# Reading a minibinder's interface with NIF3, edit by edit

Our target is NGG1p interacting factor NIF3: MYKLCFYVPESHVEAVKDAVFAAGGGRMGAYDSCCWQALGQGQYRPLEGSQPYLGQAGKLEQVAEWKVEMVVADERIHDAVKALKKAHPYETPAFEVWRLSDMQF

We start from this 80-residue minibinder: GNMSRAEAERLLDRALRSPGAIREVVHNNLPALEFRADGLVVYIIEREDGEDIVYVLLIYPEDDPDLILDVFVIRRRKRQ

Computed backbone of the complex, before any changes:
Amino acid sequence: MYKLCFYVPESHVEAVKDAVFAAGGGRMGAYDSCCWQALGQGQYRPLEGSQPYLGQAGKLEQVAEWKVEMVVADERIHDAVKALKKAHPYETPAFEVWRLSDMQF
Amino acid sequence: GNMSRAEAERLLDRALRSPGAIREVVHNNLPALEFRADGLVVYIIEREDGEDIVYVLLIYPEDDPDLILDVFVIRRRKRQ
């Protein structure tokens, strides 16, 4: 079991969630489409030679974006990440993947 | 993966207009419609969203069903 976390602008948040859910993300027992999301401010500064989706080299950018978190089964994580990349507006989307404990509680 | 959105929308239209060419399956533990065309396998997952239907297309090569080539999310107005 993995936790998938990604960052996406408002314009694409629902589309990217739909793509990741269809690839098998966000399944929890008898529930599908499971996630948590929060609106926040992303920050970055493109370096020389970058091809940024927004902004310009050397200038600090701050953008509103959604952080989306969900669980993804072991057998679906590669498809979920691929679906994220295909649906995301950025060529190199920010995301993280954590392996969750297999302990029973 | 370099399929345009327009090409994906045409694939969806072909699938929806050809009910004999689709097969109901389970894909990634979800109900899906399987449509085979042009050397591809397309899995279509539907979700209702108010007055719209959201279609997610997962596109695979026919000779490698474990490799996603493209993913499209296509929104259409429900018909009355």

Let's look at the site. Its middle is a helical surface rich in alanine, formed by target A15, A19, A22, A23 and A83. Around it stand charged target residues, including D18, R27, R76, D79, K82 and K86. The binder lays its strands across the alanines, reaches the edges with its loops, and makes salt bridges from R47 to target D18 and from D70 to target K86.

All the structures and binding outcomes we'll discuss are computed, and none is measured. Each step edits the binder, starting from the best design so far.

## Step 1: V71->L

V71->L gives a much worse predicted binder. On strand 5, V71 rests against target A19, A83 and K86, and with leucine there the binder has no reliable placement. Leucine is longer and favors strands less, so it probably fits this close contact poorly. We keep valine.

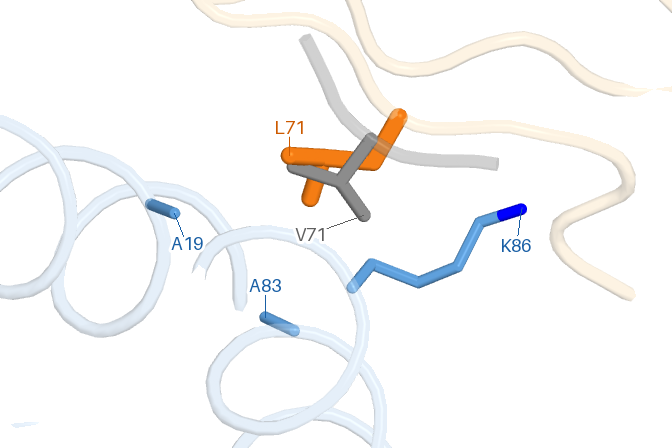
V71->L beside target A19, A83 and K86, with the old side chain gray, the new one orange and target residues blue. Only one of the repeated predictions is pictured each time, with dashes for its possible hydrogen bonds; the description keeps to bonds found in a majority of the models.

## Step 2: N28->Q/L58->Q

Computed against the best design so far, N28->Q/L58->Q is strongly negative for binding. Loop residue N28 hydrogen bonds to target R76 and the backbone of target A23, while L58 on strand 4 covers target A22. The variant has no convincing docked structure. A longer amide may overshoot the hydrogen bonds, or a polar group may sit badly on alanine, but we can't separate the two.

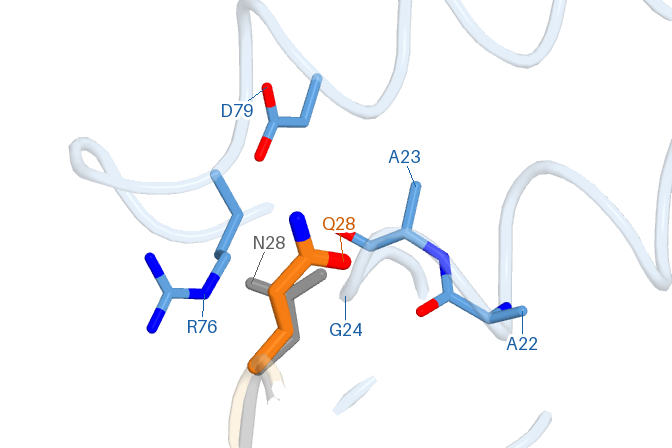
N28->Q laid onto the earlier pose, with target A22, A23, G24, R76 and D79.

## Step 3: I68->F

In predicted binding, I68->F is a large improvement over the best design so far. In its loop, I68 touches target D79 and makes a backbone hydrogen bond to target K82. Phenylalanine keeps both and also lies against target K82 and A83. Nearby, binder D70 gains contact with target K86, while binder L69 loses its backbone bond to that lysine. The broad ring plausibly helps by covering more of the helix. We carry F68 forward.

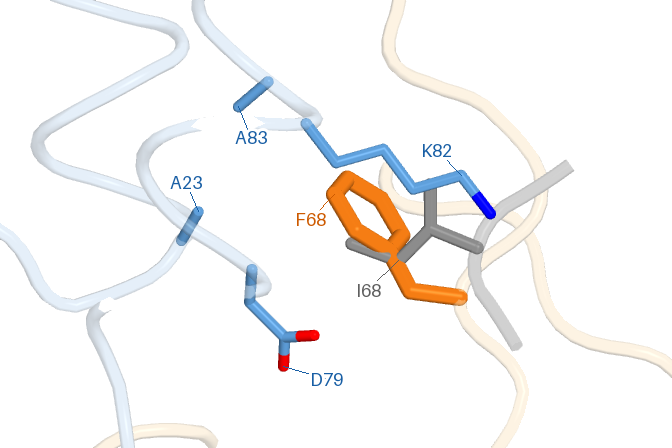
I68->F with target A23, D79, K82 and A83.

## Step 4: G1->S

G1->S makes a much worse binder in the prediction. The binder's first residue only grazes target K86, and serine has no lasting target contact. So small a change in contacts doesn't explain the loss. Glycine stays.

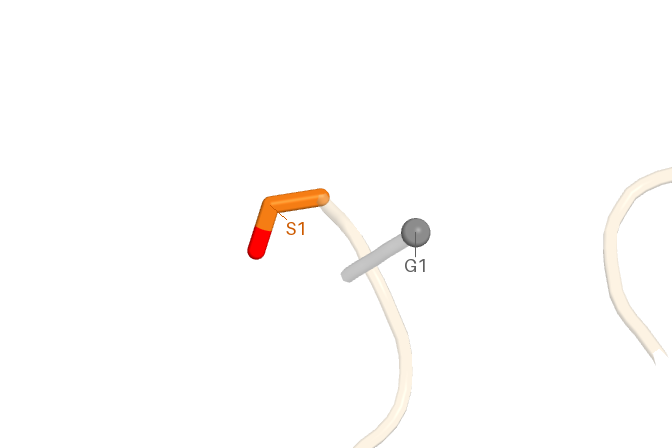
G1->S, with the old binder laid onto the new pose and no target residue near enough to draw.

## Step 5: V56->T/L58->F

We compare V56->T/L58->F with the best design so far, and the computed effect on binding is sharply negative. Both strand 4 residues contact target A22, and V56 also meets target D18. After the edits, the binder's position is uncertain. A ring might crowd the alanine, or threonine's hydroxyl might be unwelcome; this pair alone can't tell us.

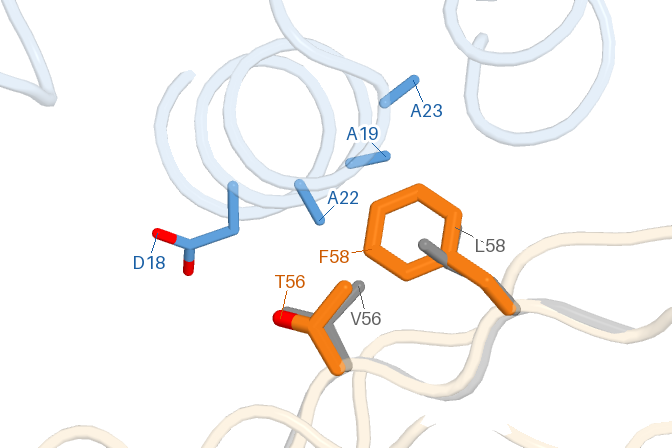
V56->T/L58->F laid onto the earlier pose, with target D18, A19, A22 and A23.

## Step 6: F68->W/V73->A

For modelled binding, F68->W/V73->A is a long way backward. F68 covers target D79, K82 and A83, and V73 on strand 5 covers target A15, D18 and A19. Enlarging one and shrinking the other leaves no dependable complex. The cause could be crowding, lost packing or both.

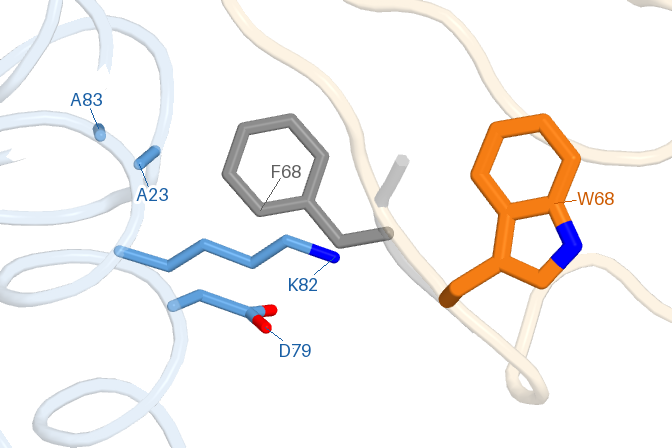
F68->W with target A23, D79, K82 and A83.

## Step 7: D70->N/V73->I

D70->N/V73->I yields a far weaker predicted binder. On strand 5, the first edit removes a negative charge beside target K86, and the second adds a carbon against target A15, D18 and A19. No trustworthy arrangement emerges, and either edit could be responsible.

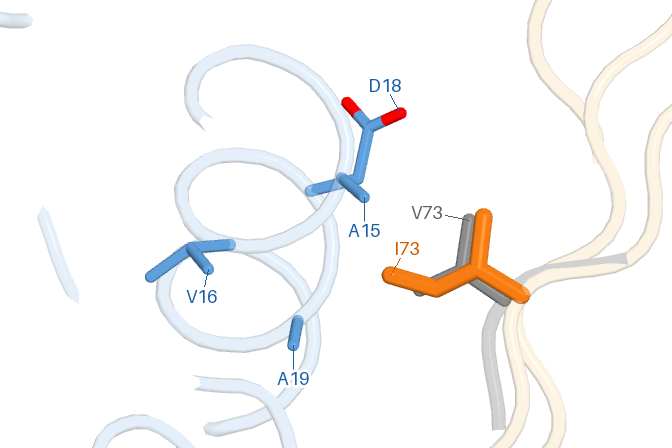
V73->I with target A15, V16, D18 and A19.

## Step 8: N29->T

Computed against the best design so far, N29->T is about flat for binding. This loop residue hydrogen bonds through its backbone to target R27. Threonine keeps that bond and adds packing and a side-chain hydrogen bond to the same arginine. Extra contacts need not bring a gain, perhaps because water competes for them at the edge of a site. We stay with N29.

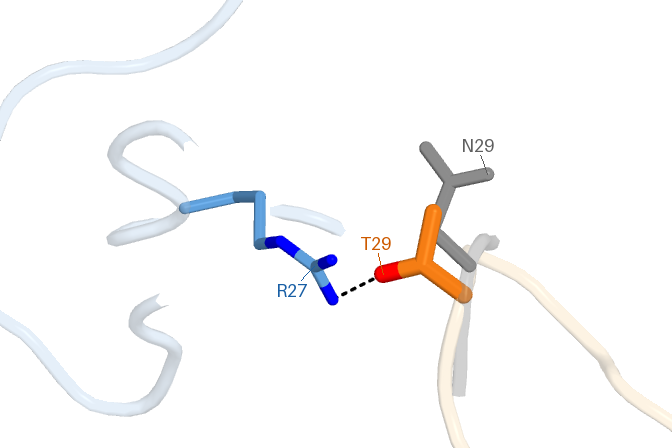
N29->T beside target R27.

## Step 9: F68->Y

In predicted binding, F68->Y is a major setback. Where phenylalanine sits on target D79, K82 and A83, tyrosine leaves the binder without a well-defined placement. The only addition is a hydroxyl, which may lack room or be buried without a good partner.

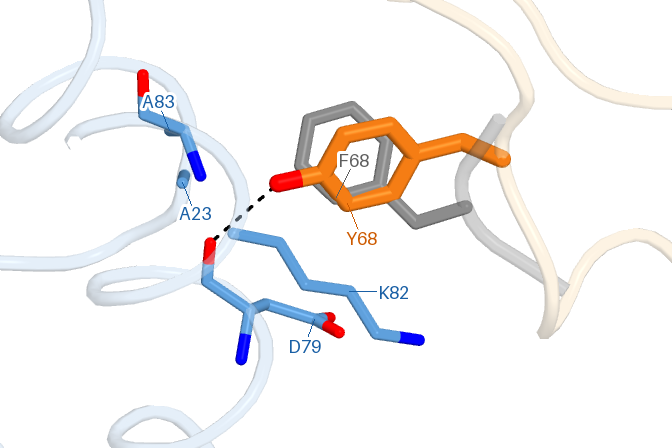
F68->Y with target A23, D79, K82 and A83.

## Step 10: V73->I

V73->I, now alone, gives a much worse modelled binder. Valine's contacts with target A15, D18 and A19 give way to an uncertain complex, suggesting there is little space for another carbon. This edit is enough to account for step 7, so the effect of D70->N remains unknown.

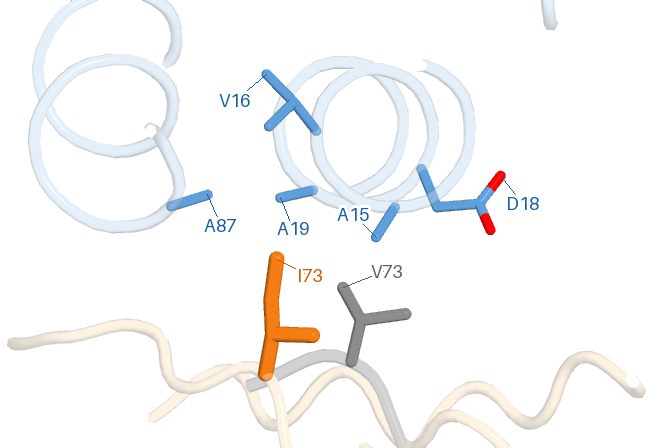
V73->I with target A15, V16, D18, A19 and A87.

## Step 11: N28->F

Set against the best design so far, N28->F computes as strongly negative for binding. Here N28 nestles against target A23 and G24 and hydrogen bonds to target R76 and the backbone of target A22. A phenyl ring can't make those bonds, and the variant doesn't dock convincingly. This spot seems to suit a small polar side chain.

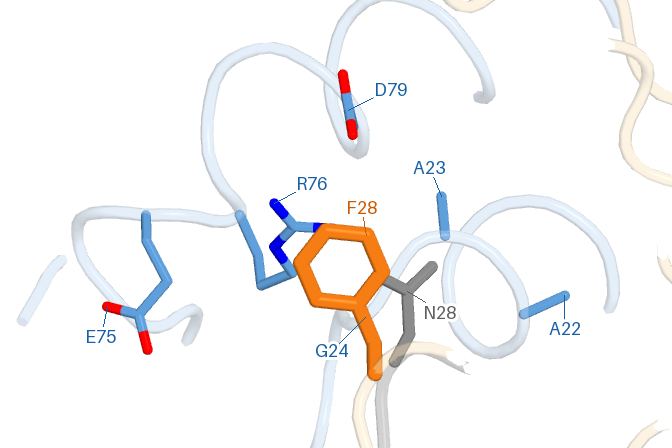
N28->F laid onto the earlier pose, with target A22, A23, G24, E75, R76 and D79.

## Step 12: F68->P

In expected binding, F68->P falls far behind the best design so far. Proline removes the ring that covers target D79, K82 and A83, and it constrains a backbone that bonds to target K82. Either effect could explain why no reliable complex is found.

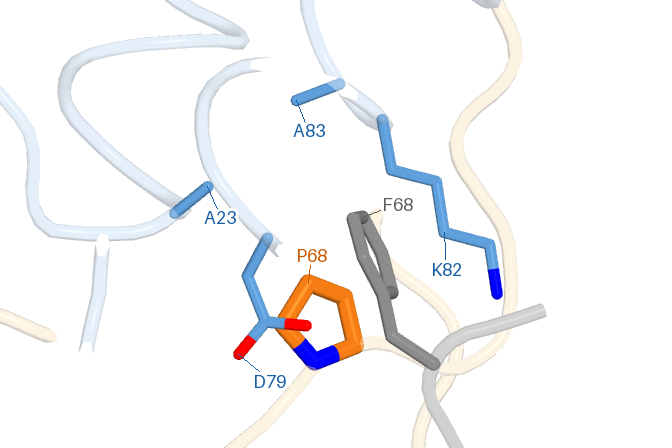
F68->P with target A23, D79, K82 and A83.

## Step 13: E46->A/V56->T

E46->A/V56->T gives a much better predicted binder. Position 46, on strand 3, has no persistent target contact before or after. V56 touches target D18 and A22, whereas T56 touches only the alanine. These contacts don't explain the gain, and we can't credit either edit alone. Threonine is evidently acceptable here, which points suspicion at L58->F in step 5. We carry both A46 and T56 forward.

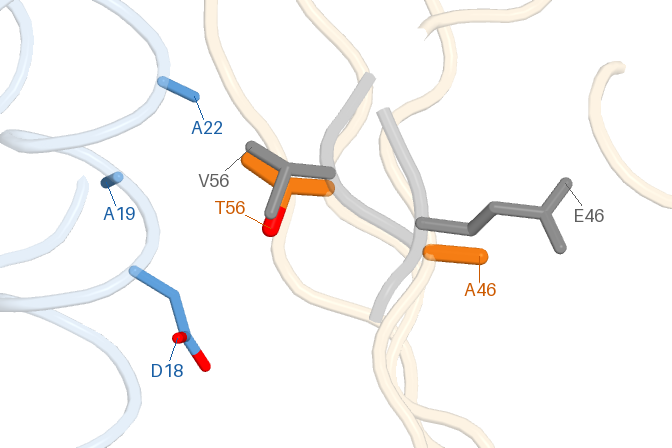
E46->A/V56->T with target D18, A19 and A22.

## Step 14: N29->G/I45->V

Computed against the best design so far, N29->G/I45->V is positive for binding. By now N29 meets target R27 with both side chain and backbone, and glycine keeps just the backbone bond. On strand 3, I45 rests on target A22, which valine only brushes. Contact is lost, so the benefit may come from a more relaxed loop or strand, though neither edit is isolated. Both go forward.

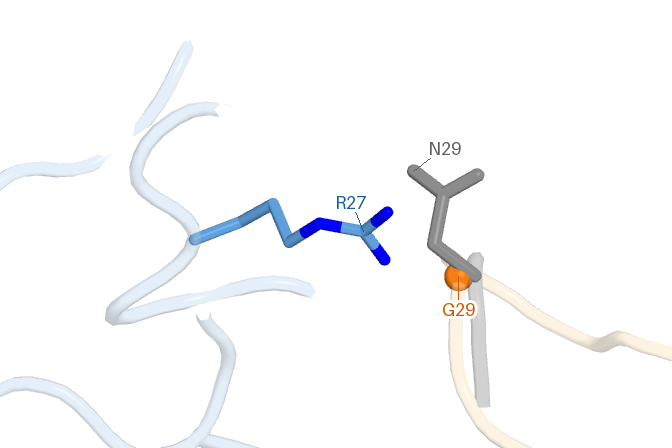
N29->G beside target R27.

## Step 15: G29->D/D70->W

For predicted binding, G29->D/D70->W is a big move backward. D29 keeps the backbone bond to target R27 and gains a salt bridge to target R76. Binder N28 now leans on that same R76 but loses its hydrogen bond to it, along with its bond to target A23 and its contact with target G24. Binder L30 and V45 gain contact with target A22.

Meanwhile, W70 hardly reaches target K86, where aspartate has both packing and a salt bridge. The lost polar contacts at either end may outweigh the gains. We keep G29 and D70.

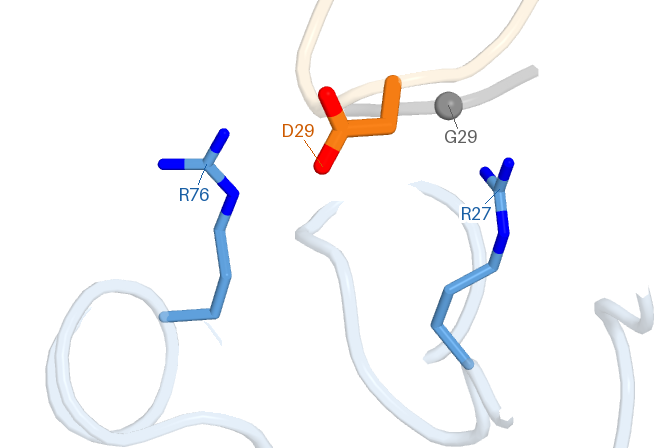
G29->D with target R27 and R76.

## Step 16: V71->E

V71->E produces a far poorer binder in the prediction. Valine sits among target A19, A83 and K86, and glutamate leaves no credible docked structure. Despite the nearby lysine, burying a charge against alanines is probably costly. Like leucine, glutamate may also be too long.

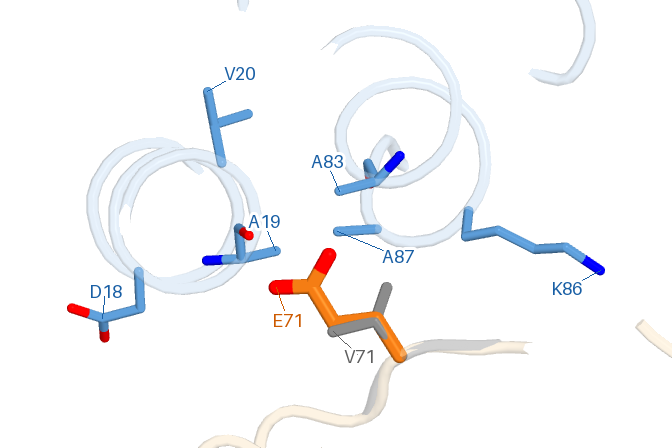
V71->E laid onto the earlier pose, with target D18, A19, V20, A83, K86 and A87.

## Step 17: L30->M/L69->Y

Against the best design so far, the computed outcome of L30->M/L69->Y is heavily negative for binding. On strand 2, L30 contacts target D32, and methionine reaches target F21 as well. On strand 5, position 69 only skims target K82 and K86 with either side chain. The contacts offer no clear reason for the drop, and we keep neither edit.

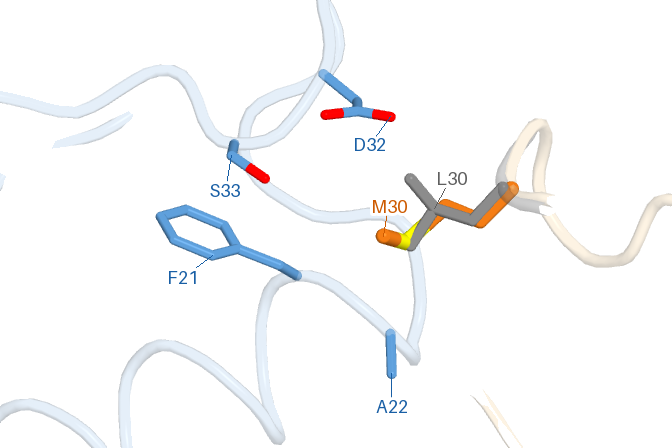
L30->M with target F21, A22, D32 and S33.

## Step 18: G29->E

In modelled binding, G29->E is neither a clear gain nor a clear loss. Glutamate retains the backbone bond to target R27 and lies against that arginine. Binder N28 gains packing with target R76 but loses its bond to the backbone of target A23. So a negative charge can be tolerated at 29, and glycine isn't essential, although we keep it.

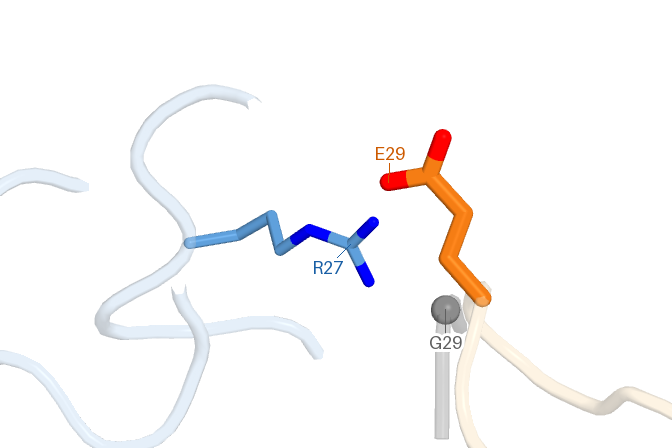
G29->E beside target R27.

## What this target wants

The best design overall comes from step 14: GNMSRAEAERLLDRALRSPGAIREVVHNGLPALEFRADGLVVYIVAREDGEDIVYTLLIYPEDDPDLFLDVFVIRRRKRQ

It carries N29->G/I45->V/E46->A/V56->T/I68->F, has a confidently modelled interface, and is predicted to bind far better than the start.

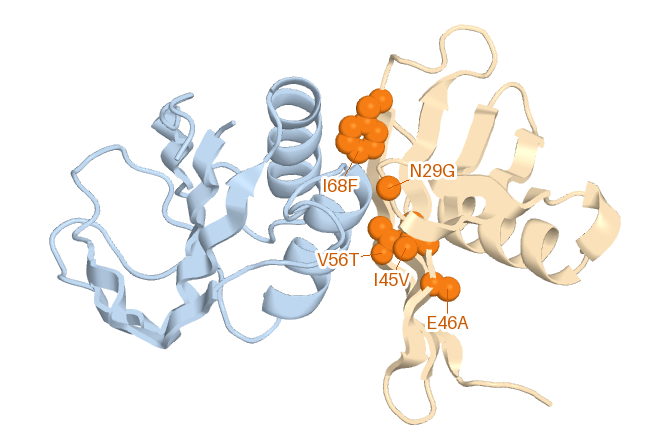
The final complex, with the target pale blue, the binder pale orange and side chains that differ from the start as orange spheres.

The predictions favor compact side chains over the target's alanines: valine at binder positions 71 and 73, with T56 and L58 over target A22. At 68 they favor phenylalanine, spread across target D79, K82 and A83, the only gain we can assign to a single edit.

Around that center, the favored design keeps N28 hydrogen bonded to the target's backbone and R76, and pairs R47 with target D18 and D70 with target K86, though R47 is never varied and D70 never alone. Position 29 holds target R27 through its backbone and accepts several side chains. The gains with A46/T56 and G29/V45 belong to those pairs.

Finally, the predictions advise against extra bulk at 71 or 73, glutamate at 71, phenylalanine at 28, and tyrosine or proline at 68. They also disfavor G1->S and L30->M/L69->Y, for reasons the contacts don't reveal.